Minibinder mutations against an Allomuricauda universal stress protein

The target is a universal stress protein from Allomuricauda.

Target sequence: MKKICIALDYNPSAEKVAETGYDYAKALGAQTTLVHVITDATYYDIDYSPIMGYTSAFAKNNLEVVDELVHGAENFLSASAQHLGSGDIKTEVLKGETADAILDYCVKNKIELLVMGTHSHGVLENVLMGNTAVTVVRHAKIPILIVPTKNIK

Starting binder: MSEEFKEEIIEIIKKKGDPVLLFFKDENGELEYDFAIKDGDDEEGKEKNEEVRKILRIFMKLLNN

A model of the two together, with the target as the first chain:
Amino acid sequence: MKKICIALDYNPSAEKVAETGYDYAKALGAQTTLVHVITDATYYDIDYSPIMGYTSAFAKNNLEVVDELVHGAENFLSASAQHLGSGDIKTEVLKGETADAILDYCVKNKIELLVMGTHSHGVLENVLMGNTAVTVVRHAKIPILIVPTKNIK
Amino acid sequence: MSEEFKEEIIEIIKKKGDPVLLFFKDENGELEYDFAIKDGDDEEGKEKNEEVRKILRIFMKLLNN
């Protein structure tokens, strides 16, 4: 049985990407895994205060922040799988640099098609395409299905 | 990845008419793409076709850097 991976990000178009990708998985008779990547950059934004300097609370609580991010990602993926209406949909939270984590996951798990949207977290206006999607397309050895995500109706 | 699986994906794209892009590598490792264009005179179809073409142009521009 073929394996398909759908990479989802926290943006309004995730539902469209998930629905489109799952339609292809069903047509192909493939196992579906939904993934989301938690990047190290998520918690680098909190590292300094001009009044207090580097806070020891940030250093000591870094693992707790990561656990909260993992929980949030698990909930997001679980809700996405539930929306698609199948108990056979797998979910995986990945960690690290987004493109590298996705590519590595696909190789290690023998994924045969990767589905992605065109928007990444924090990209809003004149950049429709995040570095993640371009990097994945450049380096992947499997087919990549890109779902344009501008049609929100 | 088998040529048969790639062709199966392309056939589904064409049957569904979704405004999606498929990127893949040929047997020499060169990047190729395919997509369906929705032929029609309604505004939704024209908008989706132009969106796919814009995104393809962006991808090709960035991939050539």
């Amino acid at each position: 049985m073929k394996k398909i991976c759908i990479a989802l990000d926290y943006n309004p178009s995730a539902e469209k990407v998930a629905e489109t990708g799952y339609d292809y998985a069903k047509a192909l008779g493939a196992q579906t895994t939904l993934v989301h990547v938690i990047t190290d950059a998520t918690y680098y934004d909190i590292d300094y205060s001009p009044i207090m300097g580097y806070t020891s609370a940030f250093a000591k609580n870094n693992l707790e922040v990561v656990d909260e991010l993992v929980h949030g990602a698990e909930n997001f993926l679980s809700a996405s799988a539930q929306h698609l209406g199948s108990g056979d949909i797998k979910t995986e939270v990945l960690k690290g640099e987004t493109a590298d984590a996705i590519l590595d996951y696909c190789v290690k798990n023998k994924i045969e098609l990767l589905v992605m949207g065109t928007h990444s977290h924090g990209v809003l206006e004149n950049v429709l395409m995040g570095n993640t999607a371009v990097t994945v397309v450049r380096h992947a050895k499997i087919p990549i299905l890109i779902v344009p995500t501008k049609n929100i109706k | 990845m088998s040529e048969e699986f790639k062709e199966e994906i392309i056939e589904i794209i064409k049957k569904k008419g979704d405004p999606v892009l498929l990127f893949f590598k040929d047997e020499n490792g060169e990047l190729e793409y395919d997509f369906a264009i929705k032929d029609g005179d309604d505004e939704e179809g024209k908008e989706k076709n132009e969106e796919v073409r814009k995104i393809l142009r962006i991808f090709m521009k960035l991939l050539n850097n």

All structures and binding outcomes here are computed predictions, and none has been measured.

1. The first mutant combines E8F, V20Q and L62W. The binder's first-helix E8 touches target L28, its loop residue V20 rests on target L145 and V147, and its second-helix L62 meets target M129, V134 and the R138 backbone. The mutant is predicted to bind far less avidly than the starting design, which remains the baseline. No reliable pose emerges. A polar amide against aliphatic side chains and a bulky indole at 62 are both plausible culprits.

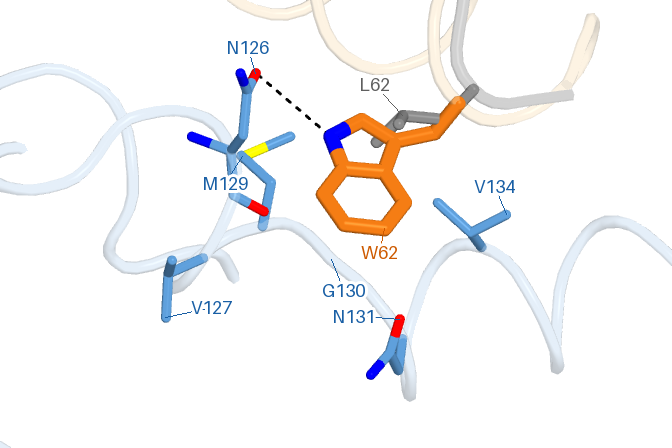
L62W near target M129 and V134, with the old side chain gray, the new one orange and target residues blue. Throughout, dashed lines are the polar contacts of just the one model drawn; the description keeps to bonds found in a majority of the models.

2. Next come I12M, K16S and F23Y. Binder I12 lies against target Y24, A27 and L28, while K16 touches target Y24 and salt-bridges target D23. Binder F23, in the first strand, covers target V137 and I146 and pairs backbones with target I144. Predicted binding strength falls. The methionine and tyrosine keep the old partners, but the serine only grazes target Y24. The lost salt bridge may matter, as may a hydroxyl on a hydrophobic patch.

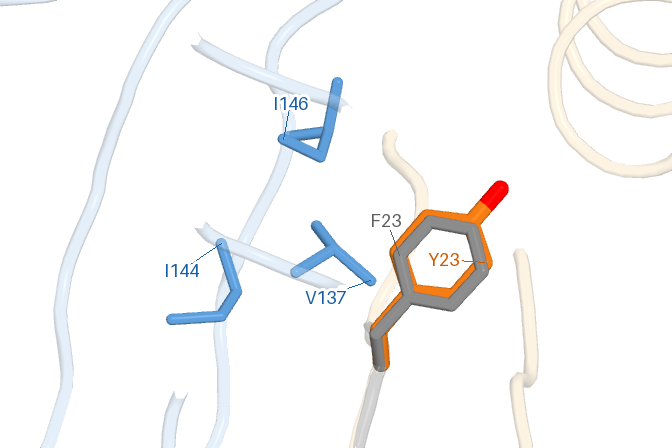
F23Y with target V137, I144 and I146.

3. This mutant carries L21I, I58E and F59M. Binder L21 pairs backbones with target I146. In the second helix, I58 touches target M129, and F59 spans target M129, A133, V134, V137 and I146. The modelled complex is about as tight as the baseline's, which stays. The isoleucine preserves strand pairing, the glutamate reaches target L128 and M129, and the methionine loses only target I146. Position 58 may be exposed enough to accept a charge.

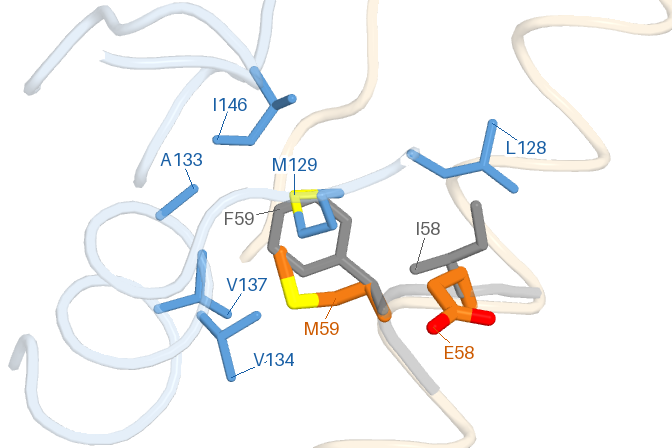
F59M and I58E with target L128, M129, A133, V134, V137 and I146.

4. Now I12H, L31I and I58V alter the binder's contacts with the target helix around Y24, with target V137 and with target M129, respectively. The predicted effect on binding is neutral, and none is kept. The histidine gives up target L28 but hydrogen-bonds to target D23, the isoleucine still reaches target V137, and the valine has no stable partner. The new polar bond may offset lost packing, and position 58 seems to contribute little.

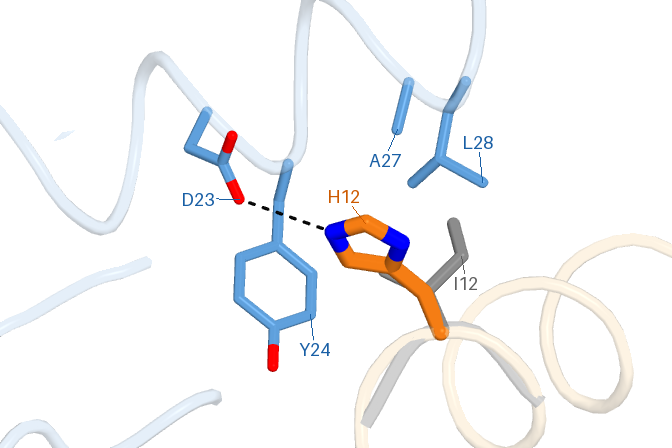
I12H with target D23, Y24, A27 and L28.

5. Here the mutations are F5I, L22R and L63I. Binder F5 sits among target K2, L28, E112 and L113, L22 lies on target L145, and L63 meets target V134, V137 and R138. The computed verdict is strongly detrimental. The complex cannot be modelled with confidence, leaving no contacts to interpret. I suspect the arginine, a charge on a hydrophobic strand, though losing the ring at 5 or branching the side chain at 63 could also hurt.

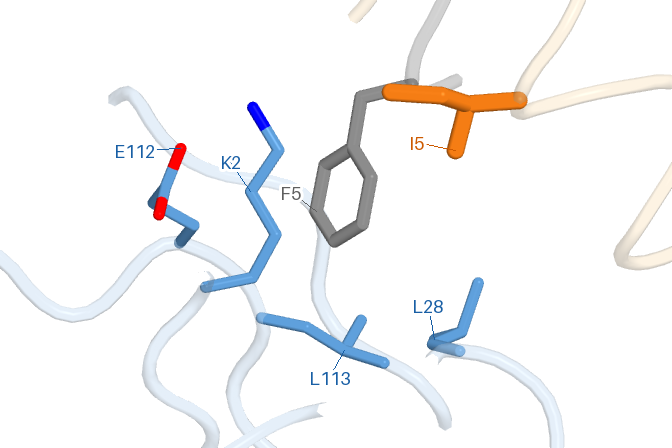
F5I, laid onto the baseline pose, with target K2, L28, E112 and L113.

6. L21F and L22M change binder strand residues facing target I146 and L145, while L63Q changes the leucine against target V134, V137 and R138. Predicted binding is sharply reduced. The phenylalanine adds packing against target I146 and P148, but the methionine shifts from target L145 to P143 and the glutamine finds no lasting contact. The added ring apparently cannot make up for displacing the leucines from their hydrophobic sites.

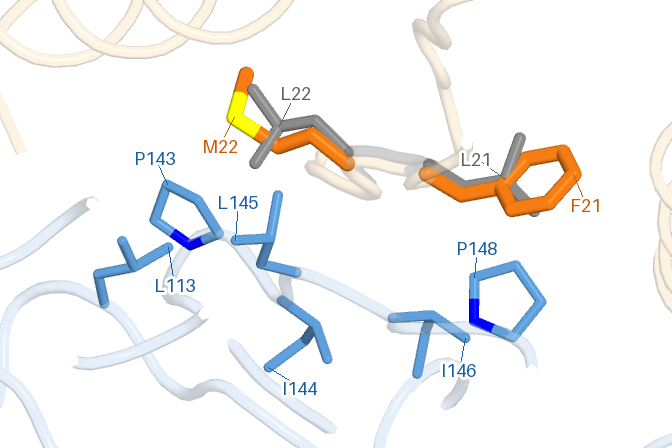
L21F and L22M with target P143, L145, I146 and P148.

7. D18V, L22G and I58M follow. The binder's loop residue D18 hydrogen-bonds to target Y24, L22 covers target L145, and I58 touches target M129. This mutant is expected to bind less avidly. The methionine retains its partner, but the valine merely brushes target T20 and the glycine hardly reaches the target strand. Binder V20 and the K16 salt bridge also disengage, suggesting that the loop loosens without support from either side.

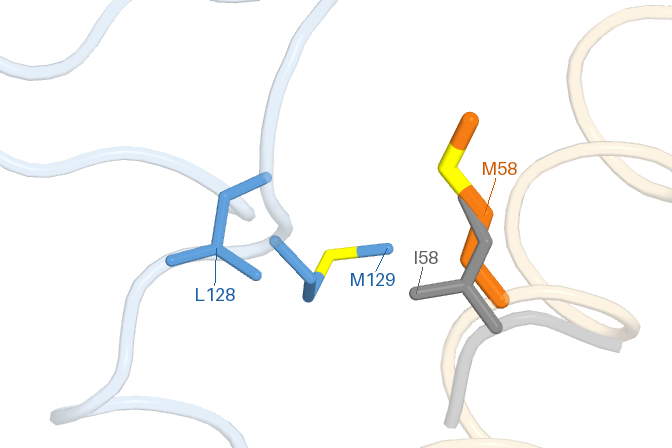
I58M with target L128 and M129.

8. This mutant joins E8D, E51L and F59M. Binder E8 touches target L28, E51 in the second helix lies against target K150, and F59 covers the target patch around V134 and V137. Predicted binding strength grows, and all three mutations enter the baseline. The aspartate scarcely touches target L28, the leucine settles against target P148, and the methionine contacts target A133, V134, V137 and I146. Leucine against proline is an appealing nonpolar explanation, especially as F59M also appeared in the neutral mutant 3, but it is not tested alone.

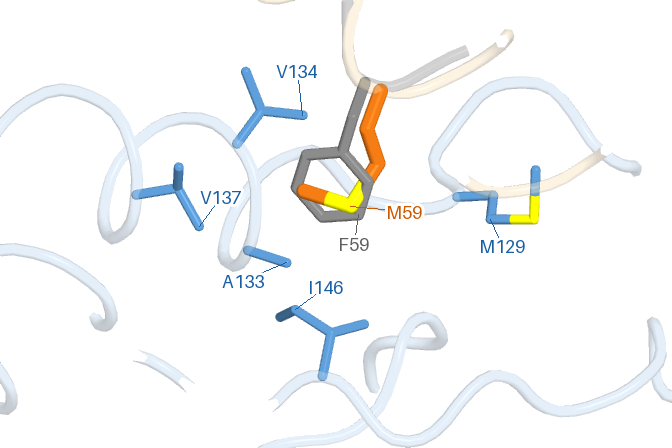
F59M with target M129, A133, V134, V137 and I146.

9. Next are M1W, F24L and L63F. Binder M1 and F24 both touch target P143, and L63 lies against target V134, V137 and R138. The predicted complex is much looser than the baseline's. The tryptophan makes only glancing contacts, the leucine keeps target P143, and the phenylalanine loses target V134. Since binder I13 and V20 also lose contacts with the target strand, a poorly fitting ring at 63 may shift the whole binder.

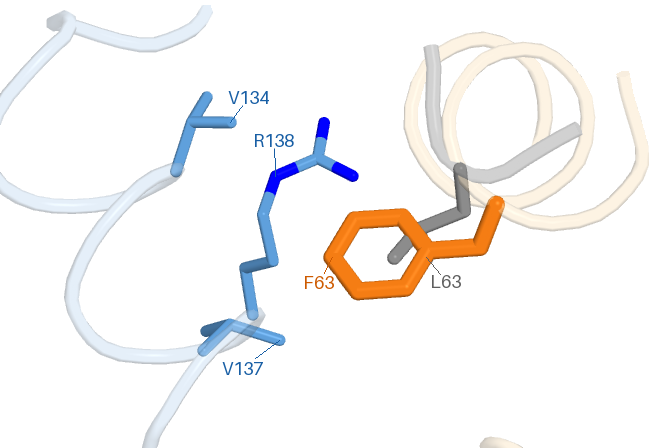
L63F with target V134, V137 and R138, the old binder laid onto the new pose.

10. M1S, L21I and L62G come together here. Binder M1 touches target P143, L21 pairs with target I146, and L62 contacts target V134 and hydrogen-bonds through its backbone to target R138. The predicted effect is favorable, and all three join the baseline. The serine just skims target K2, and both backbone interactions survive. Binder F5 gains target I4, L22 gains target P143, and L51 gains target T149. Less bulk at 1 or 62 may let the binder seat more closely.

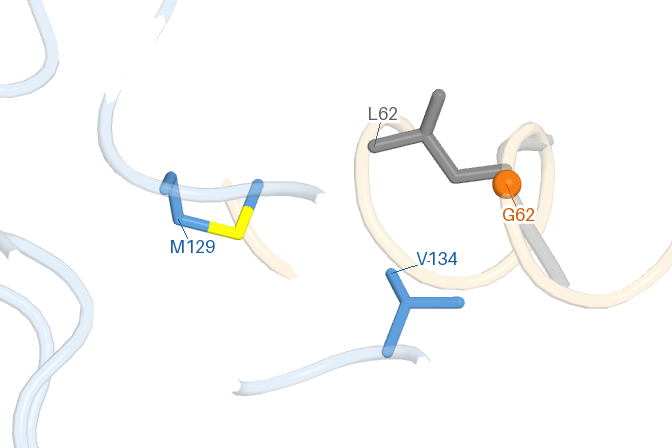
L62G with target M129 and V134.

11. Now we have V20L, L31A and L63A. Binder V20 rests on target L145 and V147, second-strand L31 touches target V137, and L63 meets target V134, V137 and R138. The prediction is a severe loss of binding. The new leucine trades target V147 for Y24, neither alanine holds a contact, and binder K25 loses its hydrogen bonds to the target backbone. Shortening both leucines probably leaves the surface around target V137 poorly covered.

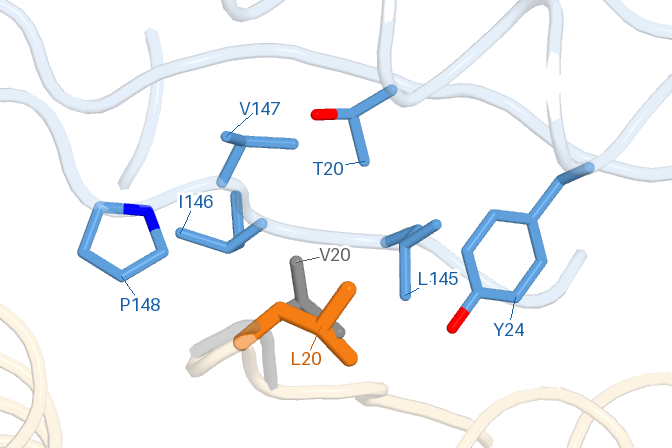
V20L with target Y24, L145 and V147.

12. This mutant carries F5Y, F23I and G62Y. Binder F5 nestles among target K2, I4, L28, E112 and L113, F23 covers target V137 and I146, and G62 bonds to target R138 through its backbone. Modelled binding is greatly reduced. Binder Y5 loses target I4, I23 loses target I146, and Y62 adds target V134. Both aromatic replacements at 62 occur in much weaker predicted binders, which suggests crowding, although the thinner packing at 5 and 23 could also be responsible.

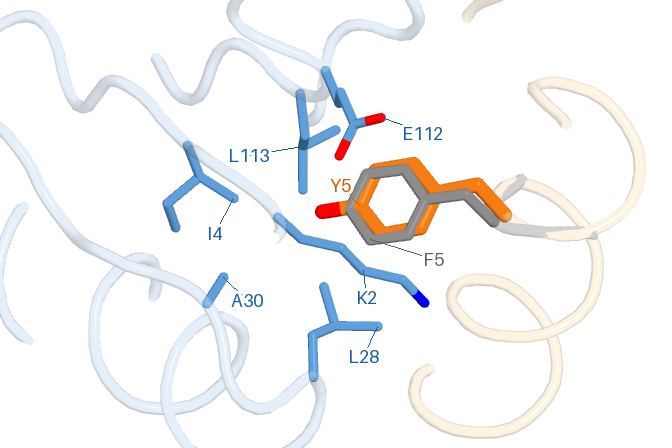
F5Y with target K2, I4, L28, E112 and L113.

13. F5W, D8E and F23L change the binder's ring beside target I4 and L113, its marginal contact with target L28, and its ring over target V137 and I146. The mutant is predicted to bind far less avidly. The tryptophan hydrogen-bonds to the target E112 backbone but loses target I4 and L113, while the glutamate and leucine keep the old contacts. The indole may be too large to reach the hydrophobic part of this site.

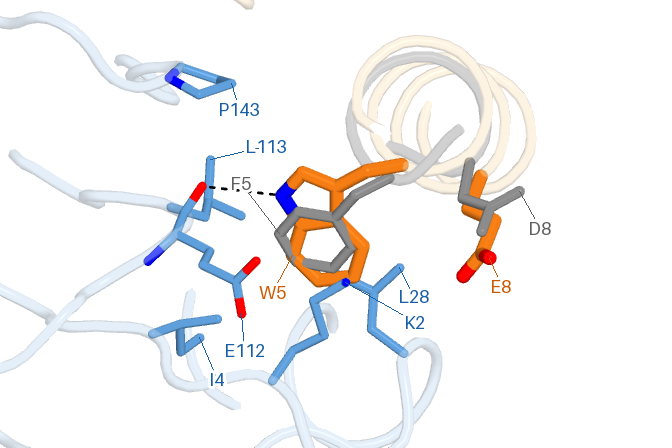
F5W and D8E with target K2, I4, L28, E112 and L113.

14. Here K25P joins I55V and M59H. Binder K25 hydrogen-bonds to the backbone of target R138 and A140, I55 touches target T118 and P148, and M59 fills the target patch around V134 and V137. Predicted binding strength drops steeply. The proline touches only target K141, the valine moves to target M129, and the histidine has no steady partner. Proline cannot donate hydrogen bonds, and a polar imidazole probably suits this greasy patch less than methionine or phenylalanine does.

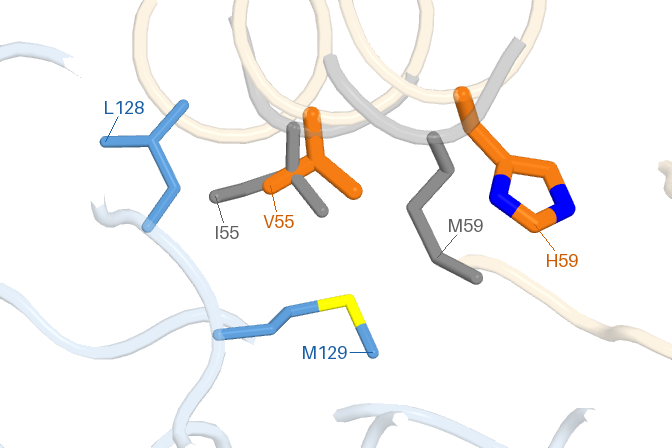
M59H and I55V with target L128 and M129, the old binder laid onto the new pose.

15. D18A, V20M and I58L come next. Binder D18 hydrogen-bonds to target Y24, V20 lies on target L145 and V147, and I58 touches target M129. The complex is predicted to be far looser. The alanine disengages and the leucine only brushes its partner, while the methionine keeps the old contacts and adds target T20 and P148. That wider reach evidently does not rescue the mutant; the lost hydrogen bond or a loop distorted by the longer side chain may outweigh it.

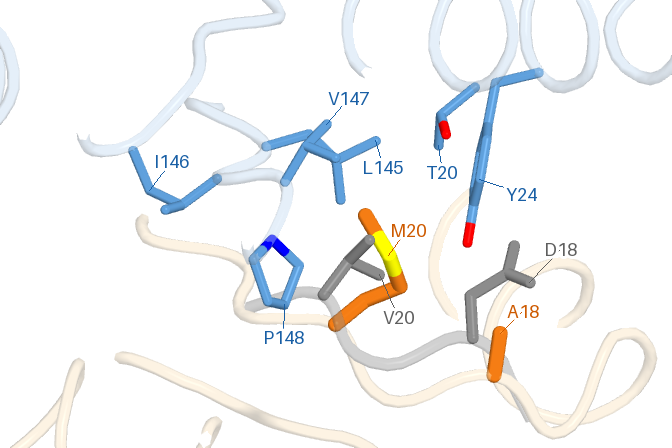
V20M and D18A with target T20, Y24, L145, V147 and P148.

16. The mutations here are I21V, F23V and I58M. Binder I21 and F23 pair backbones with target I146 and I144, the ring also covering target V137 and I146, and I58 touches target M129. The computed effect on binding is detrimental. Strand pairing survives and the methionine adds target L128, but binder V23 loses the ring's packing. Backbone hydrogen bonds alone seem unable to make up for that hydrophobic cover.

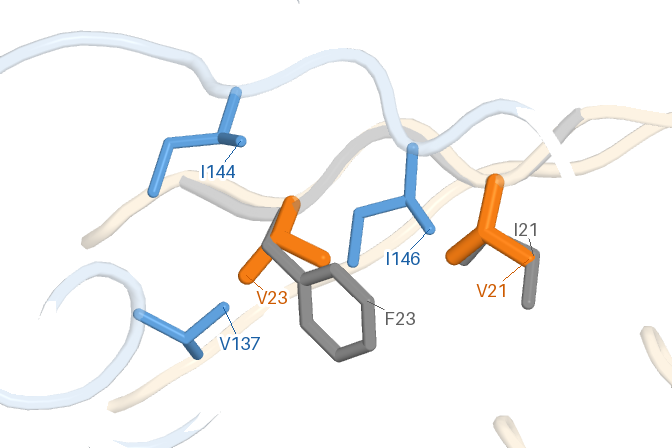
F23V and I21V with target V137, I144 and I146.

17. This mutant combines L22F, K25P and K54P. Binder L22 lies across target P143 and L145, K25 bonds to the backbone of target R138 and A140, and K54 to that of target I152. The predicted verdict is strongly unfavorable. The phenylalanine adds target I144, but binder P25 only rests against target I142 and P54 has no stable contact. Besides removing the lysines' hydrogen bonds, the prolines probably strain the binder's strand and second helix.

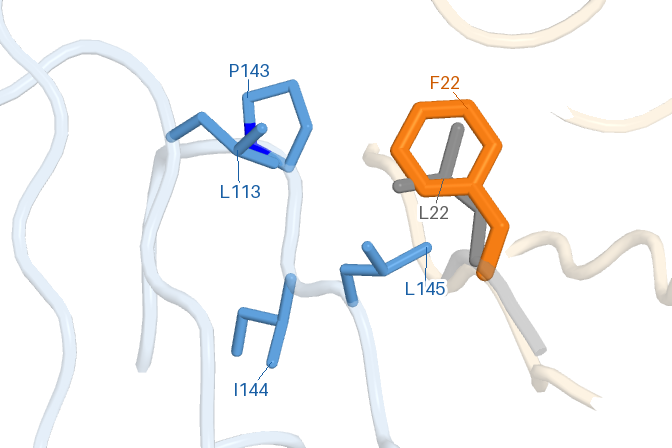
L22F with target P143, I144 and L145.

18. I13S, F23Y and F24Y each introduce a hydroxyl. Binder I13 bridges target Y24 and L145, F23 covers target V137 and I146, and F24 touches target P143. Predicted binding is much reduced. Both tyrosines keep the old partners, whereas the serine loses target L145. Binder D18 also loses its bond to target Y24, as in many of the weaker predictions. The likely cost is placing polar groups on a hydrophobic surface while removing bulk at 13.

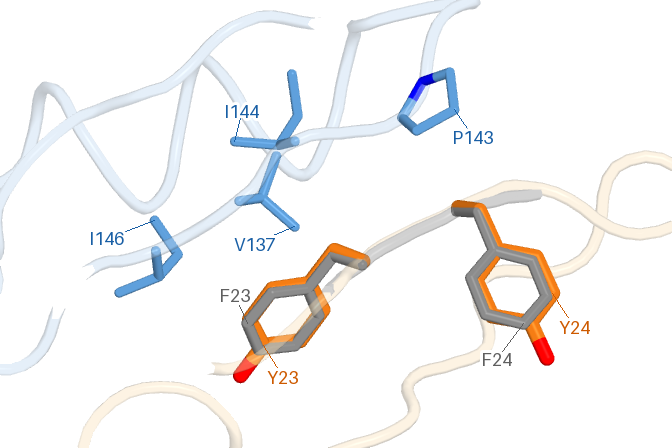
F23Y and F24Y with target V137, P143, I144 and I146.

19. P19L, L22F and I55A alter the binder's light contact with target P148, its leucine over target P143 and L145, and its isoleucine against target T118 and P148. The mutant is expected to bind less avidly. The leucine and phenylalanine reproduce the old contacts, but the alanine loses target T118, and binder F5, I13 and K25 each lose a partner. A gap at 55 or extra bulk at 22 may disturb the fit.

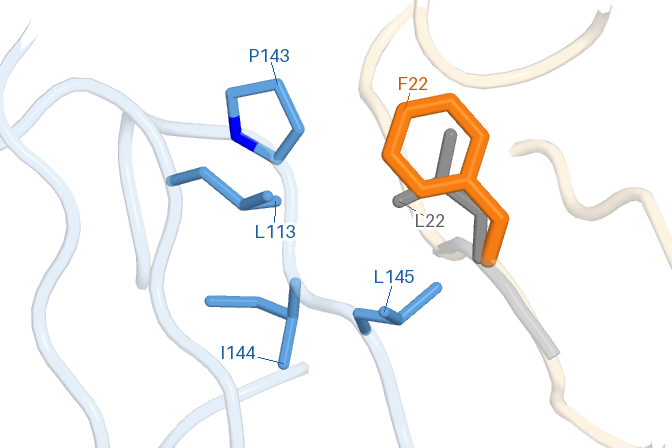
L22F with target L113, P143, I144 and L145.

The best design overall is mutant 10, carrying M1S, E8D, L21I, E51L, F59M and L62G. It has a confidently modelled interface and is predicted to bind far better than the starting design.

Final binder: SSEEFKEDIIEIIKKKGDPVILFFKDENGELEYDFAIKDGDDEEGKEKNELVRKILRIMMKGLNN

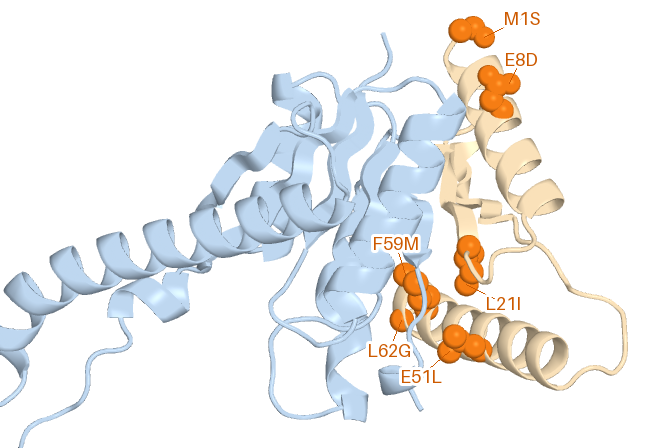
The final complex, with the target pale blue, the binder pale orange and side chains that differ from the start as orange spheres.

The predictions favor a binder that pairs its strand, through positions 21 and 23, with the backbone of target I146 and I144, then covers the hydrophobic surface on both sides. On one side, they favor binder F5 against target I4, L28 and L113, with I9, I13, V20 and L22 covering the surface from target L28 to L145 and V147. On the other, they favor binder F23, a medium aliphatic residue at 31, M59 and L63 around target V137, with L51 and I55 against target P148. At the edges, binder D18 bonds to target Y24, and K25 to the backbone of target R138 and A140.

Because the mutations come in groups, individual preferences remain inferences. Small residues appear to suit binder positions 1, 8 and 62, while 12 and 58 can accept polar ones. The predictions argue against aromatics at 62, prolines in the strand or second helix, and polar or undersized residues on the hydrophobic patches. Every mutant that replaces binder F5, V20, L22, F23 or L63 is predicted to bind worse, even when it adds contacts, so those are the side chains to keep.